A phenylalanine sat midway along the N-terminal strand of the target, a cytidine deaminase from a Saprospiraceae bacterium, at the heart of the site engaged by a 63-residue minibinder. All structures and binding outcomes here were computed, and none came from an assay.

Target sequence: MKKEKYNFECEVFDSIDLLPKEIQQLLAVAEDQLNYSYAPYSNFLVGAAAQLENGEIHAGCNQENASYPLCICAERVALYNVGSRHKDFIITAMAITAHNPRKTLNEPCMPCGACRQVIQEFEQRQNSPMDLYLTGDSGKIIKIAGIKNILPLSFNINNLI

Starting binder: SEEERYRTAYSLAAQFFAQYSLEEARRMELQAKITFYDSNGNEIVETYEGYVDDDGNLQVEKQ

The predicted pose of the binder on its target:
């Protein structure tokens, strides 16, 4: 079989039941975080949950601000909580879910560019990829096996030398 | 359905390439692979490839 040369790869599951039970629970934690989202300006509620190798789960939701540079995405809340609690960590998986109470989200939303860079930084710090699981309103789940599959030309030290 | 999977694959490819201009994605020959699994417990149902053609248009094709 020939090697593929894909810059972006993902897997789409049409039901949560196809995923391991620990991932199903991680998605449920991310979904619960939607209840705490503060998004009066975009109406995009986002929840996230990061699972460490040791079994810990750190969750977060987006918190918007009228001054948009002060907004923080769910992914960063969860990841920075990990970083605030551990000098060394292994995050094996992260669940991200989105809901718009004014419009059905038929397709899962990818992390924004800034959040992709933050995720990459955490993968670099731990020297291993984390699986990303993305959901929306449709019941479909998108799995991305490491950030490199959605950020092939990310900023890194090699681009500086 | 196949129509629904195509739409999903197109949406995902568009989101992958959104961090680039379509000219950049074409010049760099960026390619996406989207693999579908269904609720019947089947492993792989369909695979799609995404790319930008010579005219600068995003294309998604079933493998």
């Amino acid at each position: 079989m020939k090697k593929e040369k894909y810059n972006f790869e993902c897997e789409v599951f049409d039901s949560i039941d196809l995923l391991p039970k620990e991932i199903q629970q991680l998605l449920a934690v991310a979904e619960d975080q939607l209840n705490y989202s503060y998004a009066p300006y975009s109406n995009f509620l986002v929840g996230a949950a990061a699972q460490l190798e040791n079994g810990e789960i750190h969750a977060g939701c987006n918190q918007e601000n009228a001054s948009y540079p002060l907004c923080i995405c769910a992914e960063r809340v969860a990841l920075y909580n990990v970083g605030s609690r551990h000098k060394d960590f292994i995050i094996t998986a992260m669940a991200i879910t989105a809901h718009n109470p004014r419009k059905t989200l038929n397709e899962p939303c990818m992390p924004c560019g800034a959040c992709r860079q933050v995720i990459q930084e955490f993968e670099q710090r731990q020297n291993s990829p984390m699986d990303l699981y993305l959901t929306g309103d449709s019941g479909k789940i998108i799995k991305i096996a490491g950030i490199k599959n959605i950020l092939p030309l990310s900023f890194n030290i090699n681009n500086l030398i | 359905s196949e129509e629904e999977r195509y739409r999903t694959a197109y949406s995902l490819a568009a989101q992958f390439f959104a961090q680039y201009s379509l000219e950049e994605a074409r010049r760099m020959e960026l390619q996406a692979k989207i693999t579908f699994y269904d609720s019947n417990g089947n492993e792989i149902v369909e695979t799609y490839e995404g790319y930008v053609d010579d005219d600068g248009n995003l294309q998604v094709e079933k493998q």

In the starting design, the binder's first strand paired with the target's strand from Asn7 to Asp14, while its first helix lay against target Glu107, Met110 and Ile142. Each step made one or more swaps in the baseline, the best design up to that point.

## Step 1: Gln15→Asn/Thr35→Leu

With Gln15→Asn/Thr35→Leu included, the binder was predicted to track the baseline closely. In the helix, the shorter Asn15 lost glutamine's hydrogen bonds to the backbone of target Pro108 and Met110. On the strand, Leu35 kept its backbone pairing and added contact with target Glu9 and Glu11. The pose shifted, and gains may have offset losses. Neither swap was kept.

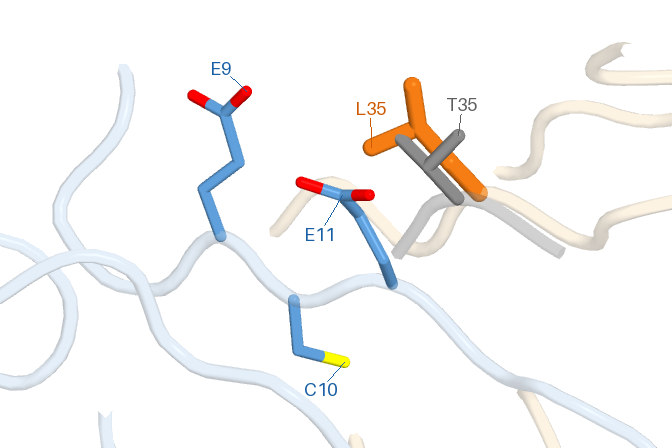
Thr35→Leu beside target Glu9, Cys10 and Glu11, with the old side chain gray, the new one orange and target residues blue. These views use one predicted model apiece and draw its polar contacts as dashes; only those that persist from model to model count as bonds in the text.

## Step 2: Ile34→Val/Asp38→Glu

As for Ile34→Val/Asp38→Glu, modelled binding was essentially unaffected. Val34, though smaller, still rested against target Cys10. The longer Glu38 made firmer contact with target Asp14 but brought like charges together, which may have cancelled any benefit. The starting design remained the baseline.

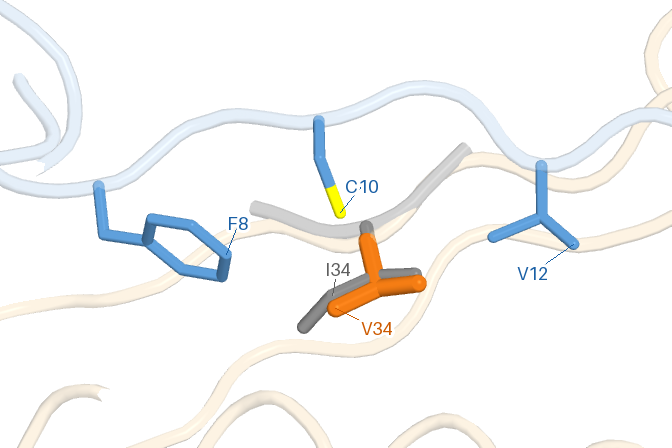
Ile34→Val near target Phe8, Cys10 and Val12.

## Step 3: Gln31→Tyr/Glu49→Ile

Gln31→Tyr/Glu49→Ile made the binder superior to the baseline in predicted binding. Tyr31 preserved the strand pairing and the contact with target Tyr6, and also reached target Lys3. On the binder's second strand, Ile49 gave up glutamate's hydrogen bond to target Tyr6 but stayed against it. More nonpolar surface around that ring plausibly helped, though the swaps were not tested separately. Both were carried forward.

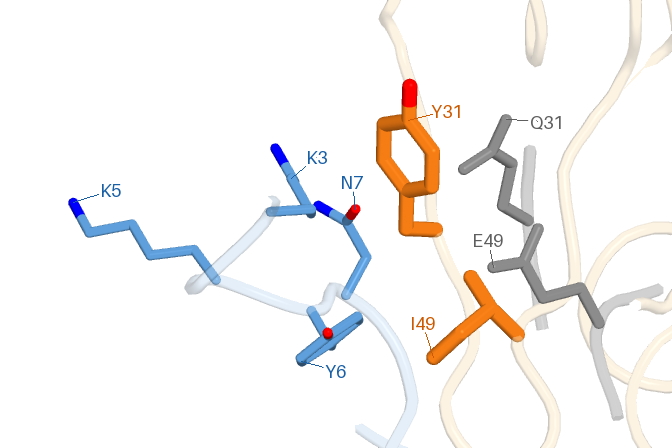
Gln31→Tyr/Glu49→Ile with target Lys3, Lys5, Tyr6 and Asn7.

## Step 4: Gln15→His/Lys33→Phe/Tyr37→Lys

The Gln15→His/Lys33→Phe/Tyr37→Lys variant's predicted affinity increased. His15 leaned on target Met110, which glutamine had only grazed in the baseline. Phe33 lay against target Asn7, whereas lysine had contacted Tyr6. Lys37 replaced tyrosine's hydrogen bond to target Glu11 with a salt bridge.

The pose also shifted: binder Arg26 and Arg27 formed backbone hydrogen bonds with target Lys3 and Glu4, and binder Phe16 moved from target Phe8 to Tyr6. The longer pairing may have mattered as much as any side chain. All three swaps entered the baseline.

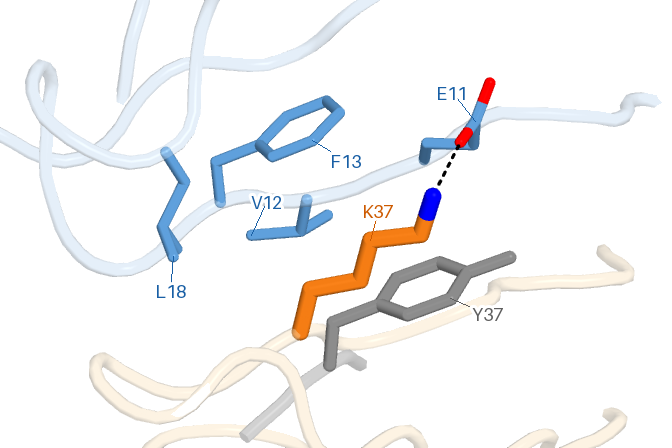
Tyr37→Lys among target Glu11, Val12, Phe13 and Leu18.

## Step 5: Phe16→Leu/Gln19→Tyr/Glu29→Lys

Phe16→Leu/Gln19→Tyr/Glu29→Lys brought a sharp deterioration in computed binding. Leu16 met target Phe8 and Ile150 instead of Tyr6 and Pro152, and Tyr19 touched target Arg116 without glutamine's hydrogen bond. Lys29 paired with target Tyr6 and Phe8, where glutamate had paired with Glu4 and Tyr6, so this stretch of strand had slipped by two residues. A positive charge near the target's lysine-rich N-terminus may have contributed. The baseline stood.

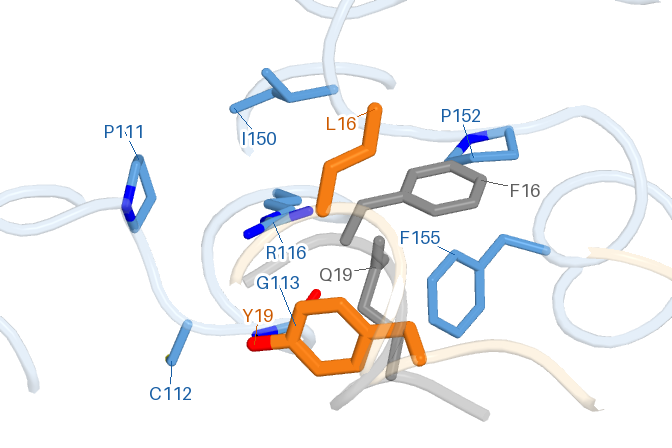
Phe16→Leu/Gln19→Tyr near target Arg116, Ile150, Pro152 and Phe155.

## Step 6: Lys37→Tyr

Carrying Lys37→Tyr, the binder was expected to underperform the baseline badly. The restored tyrosine kept the backbone pairing but traded the salt bridge with target Glu11 for a neutral hydrogen bond. Farther away, binder Ser11 left target Glu107, binder Leu12 left target Phe8, and binder Phe16 moved from target Tyr6 to Phe8. The drop may have reflected this reseated helix more than the lost charge. Lys37 stayed.

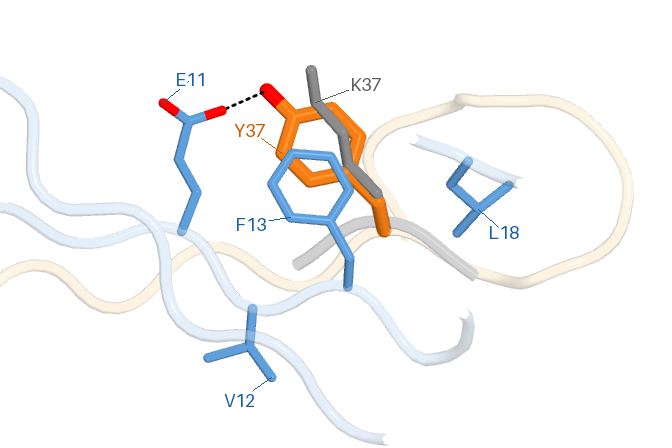
Lys37→Tyr beside target Glu11, Val12, Phe13 and Leu18.

## Step 7: Gln19→Thr

In the case of Gln19→Thr, predicted binding hardly moved. The short threonine only brushed target Arg116, to which glutamine had been hydrogen-bonded from the binder's helix. That bond therefore seemed to be worth little, perhaps because water could serve arginine equally well. The swap was not retained.

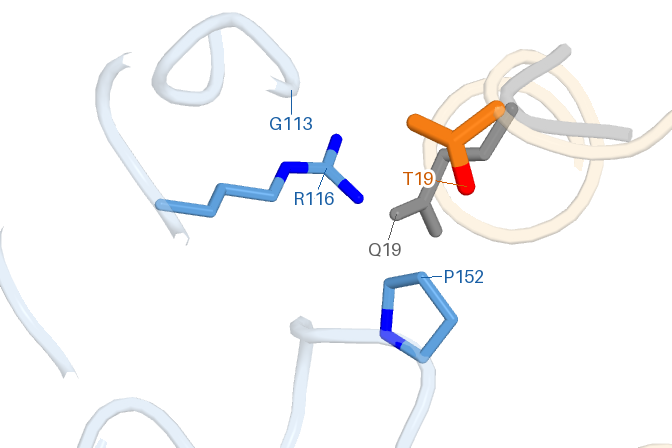
Gln19→Thr near target Gly113, Arg116 and Pro152.

## Step 8: Arg7→Gln/Leu12→Asn/Asp38→Val

In modelled binding, Arg7→Gln/Leu12→Asn/Asp38→Val left the binder far inferior to the baseline. The variant could not be placed reliably on the target, so its contacts were unknown. Binder Arg7 and Asp38 had been peripheral, whereas Leu12 had nestled among target Phe8, Met110 and Ile142. A polar amide in that greasy patch was the likeliest cause, though it was not isolated. All three swaps were dropped.

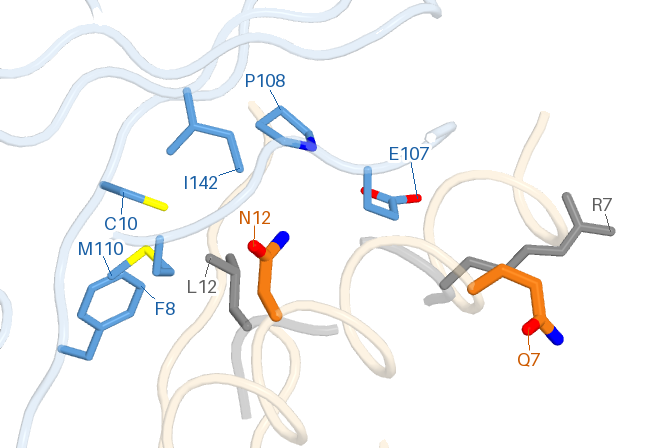
Leu12→Asn/Arg7→Gln laid onto the earlier design's pose, with target Phe8, Glu107, Met110 and Ile142.

## Step 9: Arg7→Lys/Glu29→Pro/Phe33→Ile

Predicted affinity decreased for the Arg7→Lys/Glu29→Pro/Phe33→Ile variant. Lys7, like arginine, only skimmed target Glu107, and Ile33 kept its pairing while contacting target Glu9 instead of Asn7. Pro29 lost the backbone pairing with target Glu4, and binder Arg26 let go of target Lys3. Proline has no backbone NH to donate, so it probably frayed this end of the sheet. The baseline was unchanged.

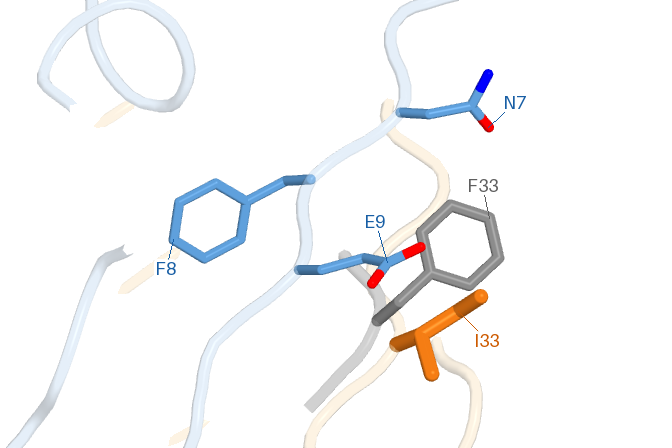
Phe33→Ile over target Asn7, Phe8 and Glu9.

## Step 10: His15→Gln

With His15→Gln, computed binding improved over the baseline. Histidine had simply rested on target Met110. Glutamine kept that contact, added target Cys109 and hydrogen-bonded to the backbone of target Pro108 and Met110, while its own backbone bonded to target Arg116. Its flexible amide apparently fitted the loop's backbone better than a rigid ring did. This lone swap restored the starting residue and was carried forward.

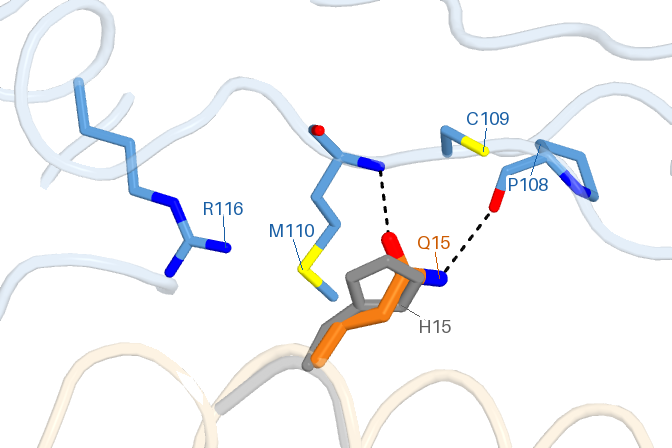
His15→Gln against target Pro108, Cys109, Met110 and Arg116.

## Step 11: Tyr31→Val/Phe33→Lys/Ser39→Lys

With Tyr31→Val/Phe33→Lys/Ser39→Lys in place, the binder was predicted to keep pace with the baseline. Val31 lost tyrosine's contact with target Lys5, and Lys33 retained target Glu9 but not Asn7. Lys39, in a loop, stayed at the fringe near target Asp14. Backbone pairing survived at binder positions 31 and 33, suggesting that it mattered more than their aromatic rings. None of the swaps was kept.

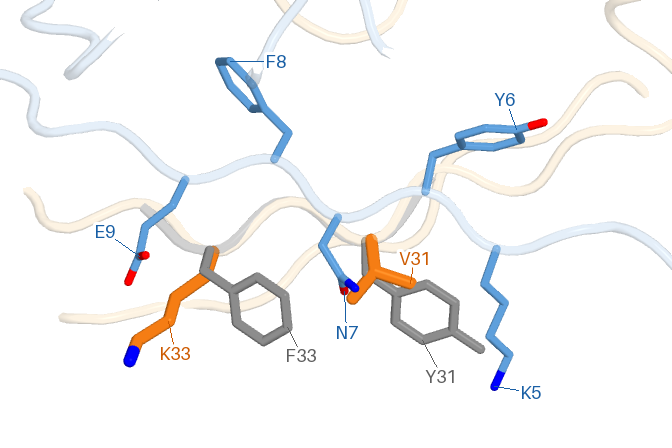
Tyr31→Val/Phe33→Lys along the target strand from Lys5 to Glu9.

## Step 12: Phe16→Arg/Glu29→Gly/Leu30→Asn

Where Phe16→Arg/Glu29→Gly/Leu30→Asn was concerned, modelled binding suffered heavily. No trustworthy arrangement of the complex emerged. Binder Phe16 and Leu30 had both covered target Tyr6, with Phe16 also touching target Pro152, and charged or polar replacements presumably suited those rings poorly. Glycine may also have loosened the binder strand where it had paired with target Glu4 and Tyr6. The baseline held.

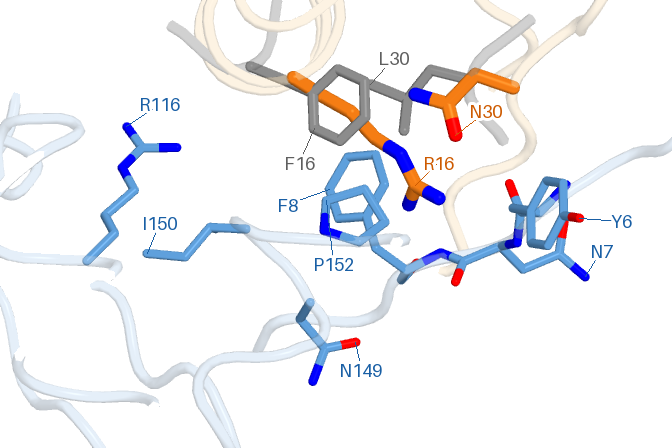
Phe16→Arg/Leu30→Asn near target Tyr6, Phe8, Ile150 and Pro152.

## Step 13: Tyr31→Gln/Lys37→Tyr

Tyr31→Gln/Lys37→Tyr put the binder far behind the baseline in predicted binding. Gln31 kept its pairing but lost target Lys5. Tyr37 touched target Glu11 with neither a salt bridge nor a hydrogen bond, and the pairing with target Asp14 disappeared. As in step 6, the helix contacts changed: binder Leu12 left target Phe8, and binder Phe16 abandoned target Tyr6 and Pro152 for Phe8, Cys10 and Met110. Both swaps were set aside.

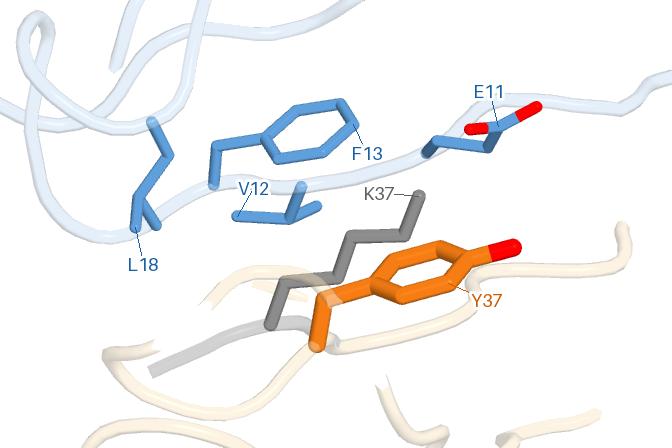
Lys37→Tyr with target Glu11, Val12, Phe13 and Leu18.

## Step 14: Ser1→Gly/Tyr31→Gln/Lys37→Tyr

The Ser1→Gly/Tyr31→Gln/Lys37→Tyr variant's computed affinity rose above the baseline's. Gln31 again lost target Lys5, but Tyr37 now hydrogen-bonded to target Glu11 and kept the pairing with Asp14. Binder Leu12 and Phe16 held their places, and binder Glu4 gained a salt bridge with target Lys140.

Only Ser1→Gly separated this variant from step 13, yet neither serine nor glycine made steady contact with the target. An indirect effect on the helix was possible, but the contacts did not explain so large a reversal, which called for caution. All three swaps joined the baseline.

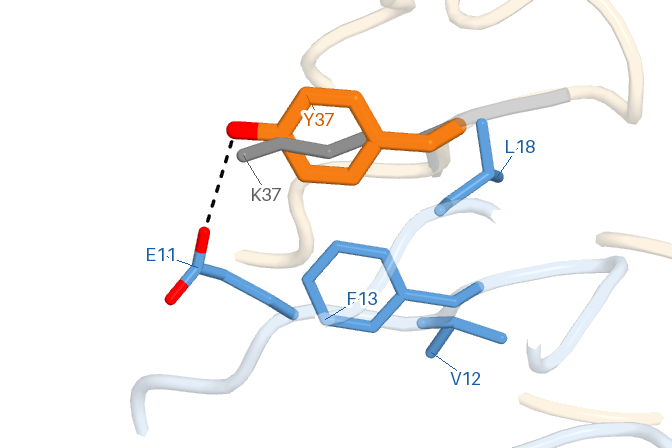
Lys37→Tyr next to target Glu11, Val12, Phe13 and Leu18.

## Step 15: Gln15→Phe/Arg26→Gln/Glu29→Asn

Under Gln15→Phe/Arg26→Gln/Glu29→Asn, predicted binding fell steeply. Phe15 lay against target Met110 and Arg116, but its ring could not replace glutamine's hydrogen bonds to the loop. Gln26 lost the backbone bond to target Lys3, and Asn29 no longer paired with target Glu4 and Tyr6. Helix and strand thus both appeared to lose their grip, and no single swap could be blamed. None was adopted.

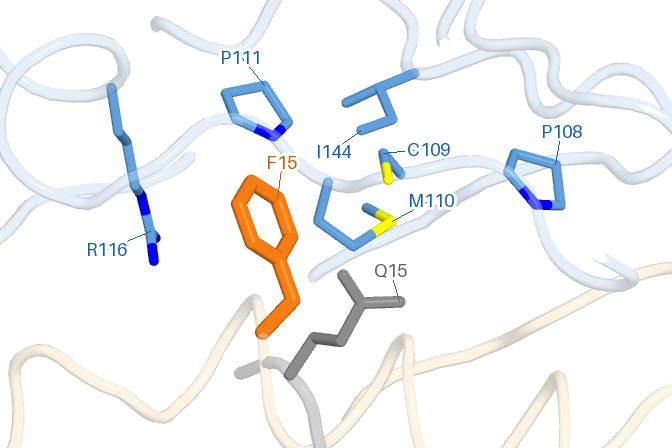
Gln15→Phe beside target Pro108, Cys109, Met110 and Arg116.

## Step 16: Glu4→Ile/Leu12→Val/Phe36→Glu

Given Glu4→Ile/Leu12→Val/Phe36→Glu, the binder was expected to fall far short of the baseline. Ile4 forfeited the salt bridge with target Lys140. The shorter Val12 still reached target Phe8 and Ile142 but not Met110. Glu36 scarcely met target Val12, which phenylalanine had covered, and a carboxylate was a poor partner for that nonpolar side chain. Any of these losses could have contributed, and the swaps were discarded.

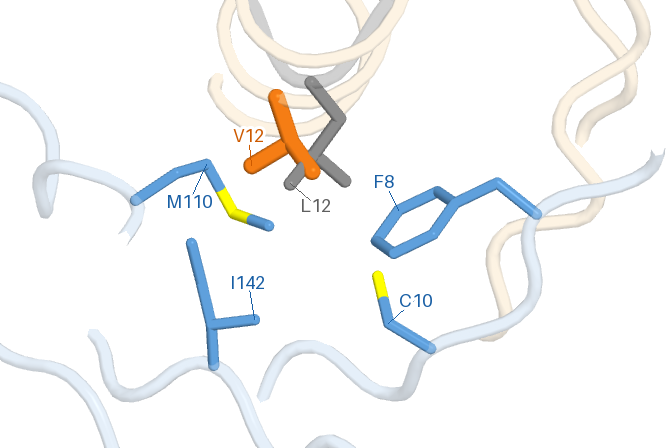
Leu12→Val among target Phe8, Cys10, Met110 and Ile142.

## The resulting design

The design from step 14 was the best overall, with a confidently modelled interface and far better predicted binding than the start. After the reversions, it differed from the start only by Ser1→Gly/Lys33→Phe/Glu49→Ile.

Final binder: GEEERYRTAYSLAAQFFAQYSLEEARRMELQAFITFYDSNGNEIVETYIGYVDDDGNLQVEKQ

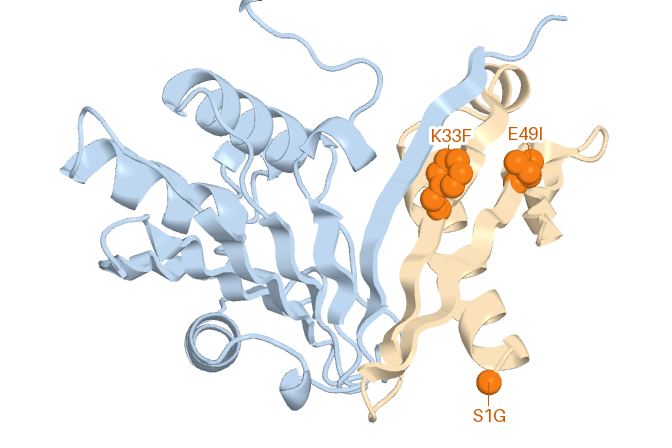
The whole final complex, with the target pale blue, the binder pale orange and side chains that differ from the start as orange spheres.

## What the target asked of a binder

The predictions favored a long stretch of backbone pairing, with binder residues 26 to 37 running along target Lys3 to Asp14. Binder positions 31 and 33 tolerated varied side chains. Position 29 was best left as glutamate, since every variant replacing it fared worse, although always alongside other swaps. At position 37, lysine or tyrosine could partner target Glu11, depending on the rest of the sequence.

They also favored nonpolar cover for the target's hydrophobic surface: binder Leu12 against target Phe8, Met110 and Ile142, binder Phe16 against target Tyr6 and Pro152, and binder Leu30, Ile34 and Phe36 along the target strand. Among polar contacts, binder Gln15 had the clearest support, outdoing histidine at the backbone of target Pro108 and Met110. Binder Glu4 and Thr8 added links to target Lys140, while binder Gln19's bond to target Arg116 appeared dispensable.

The changes to avoid, judging mostly from combined swaps, were polar or charged residues at binder positions 12, 16, 30 and 36, smaller side chains at 12 and 16, a bulky nonpolar ring at 15, and proline or glycine in the paired strand.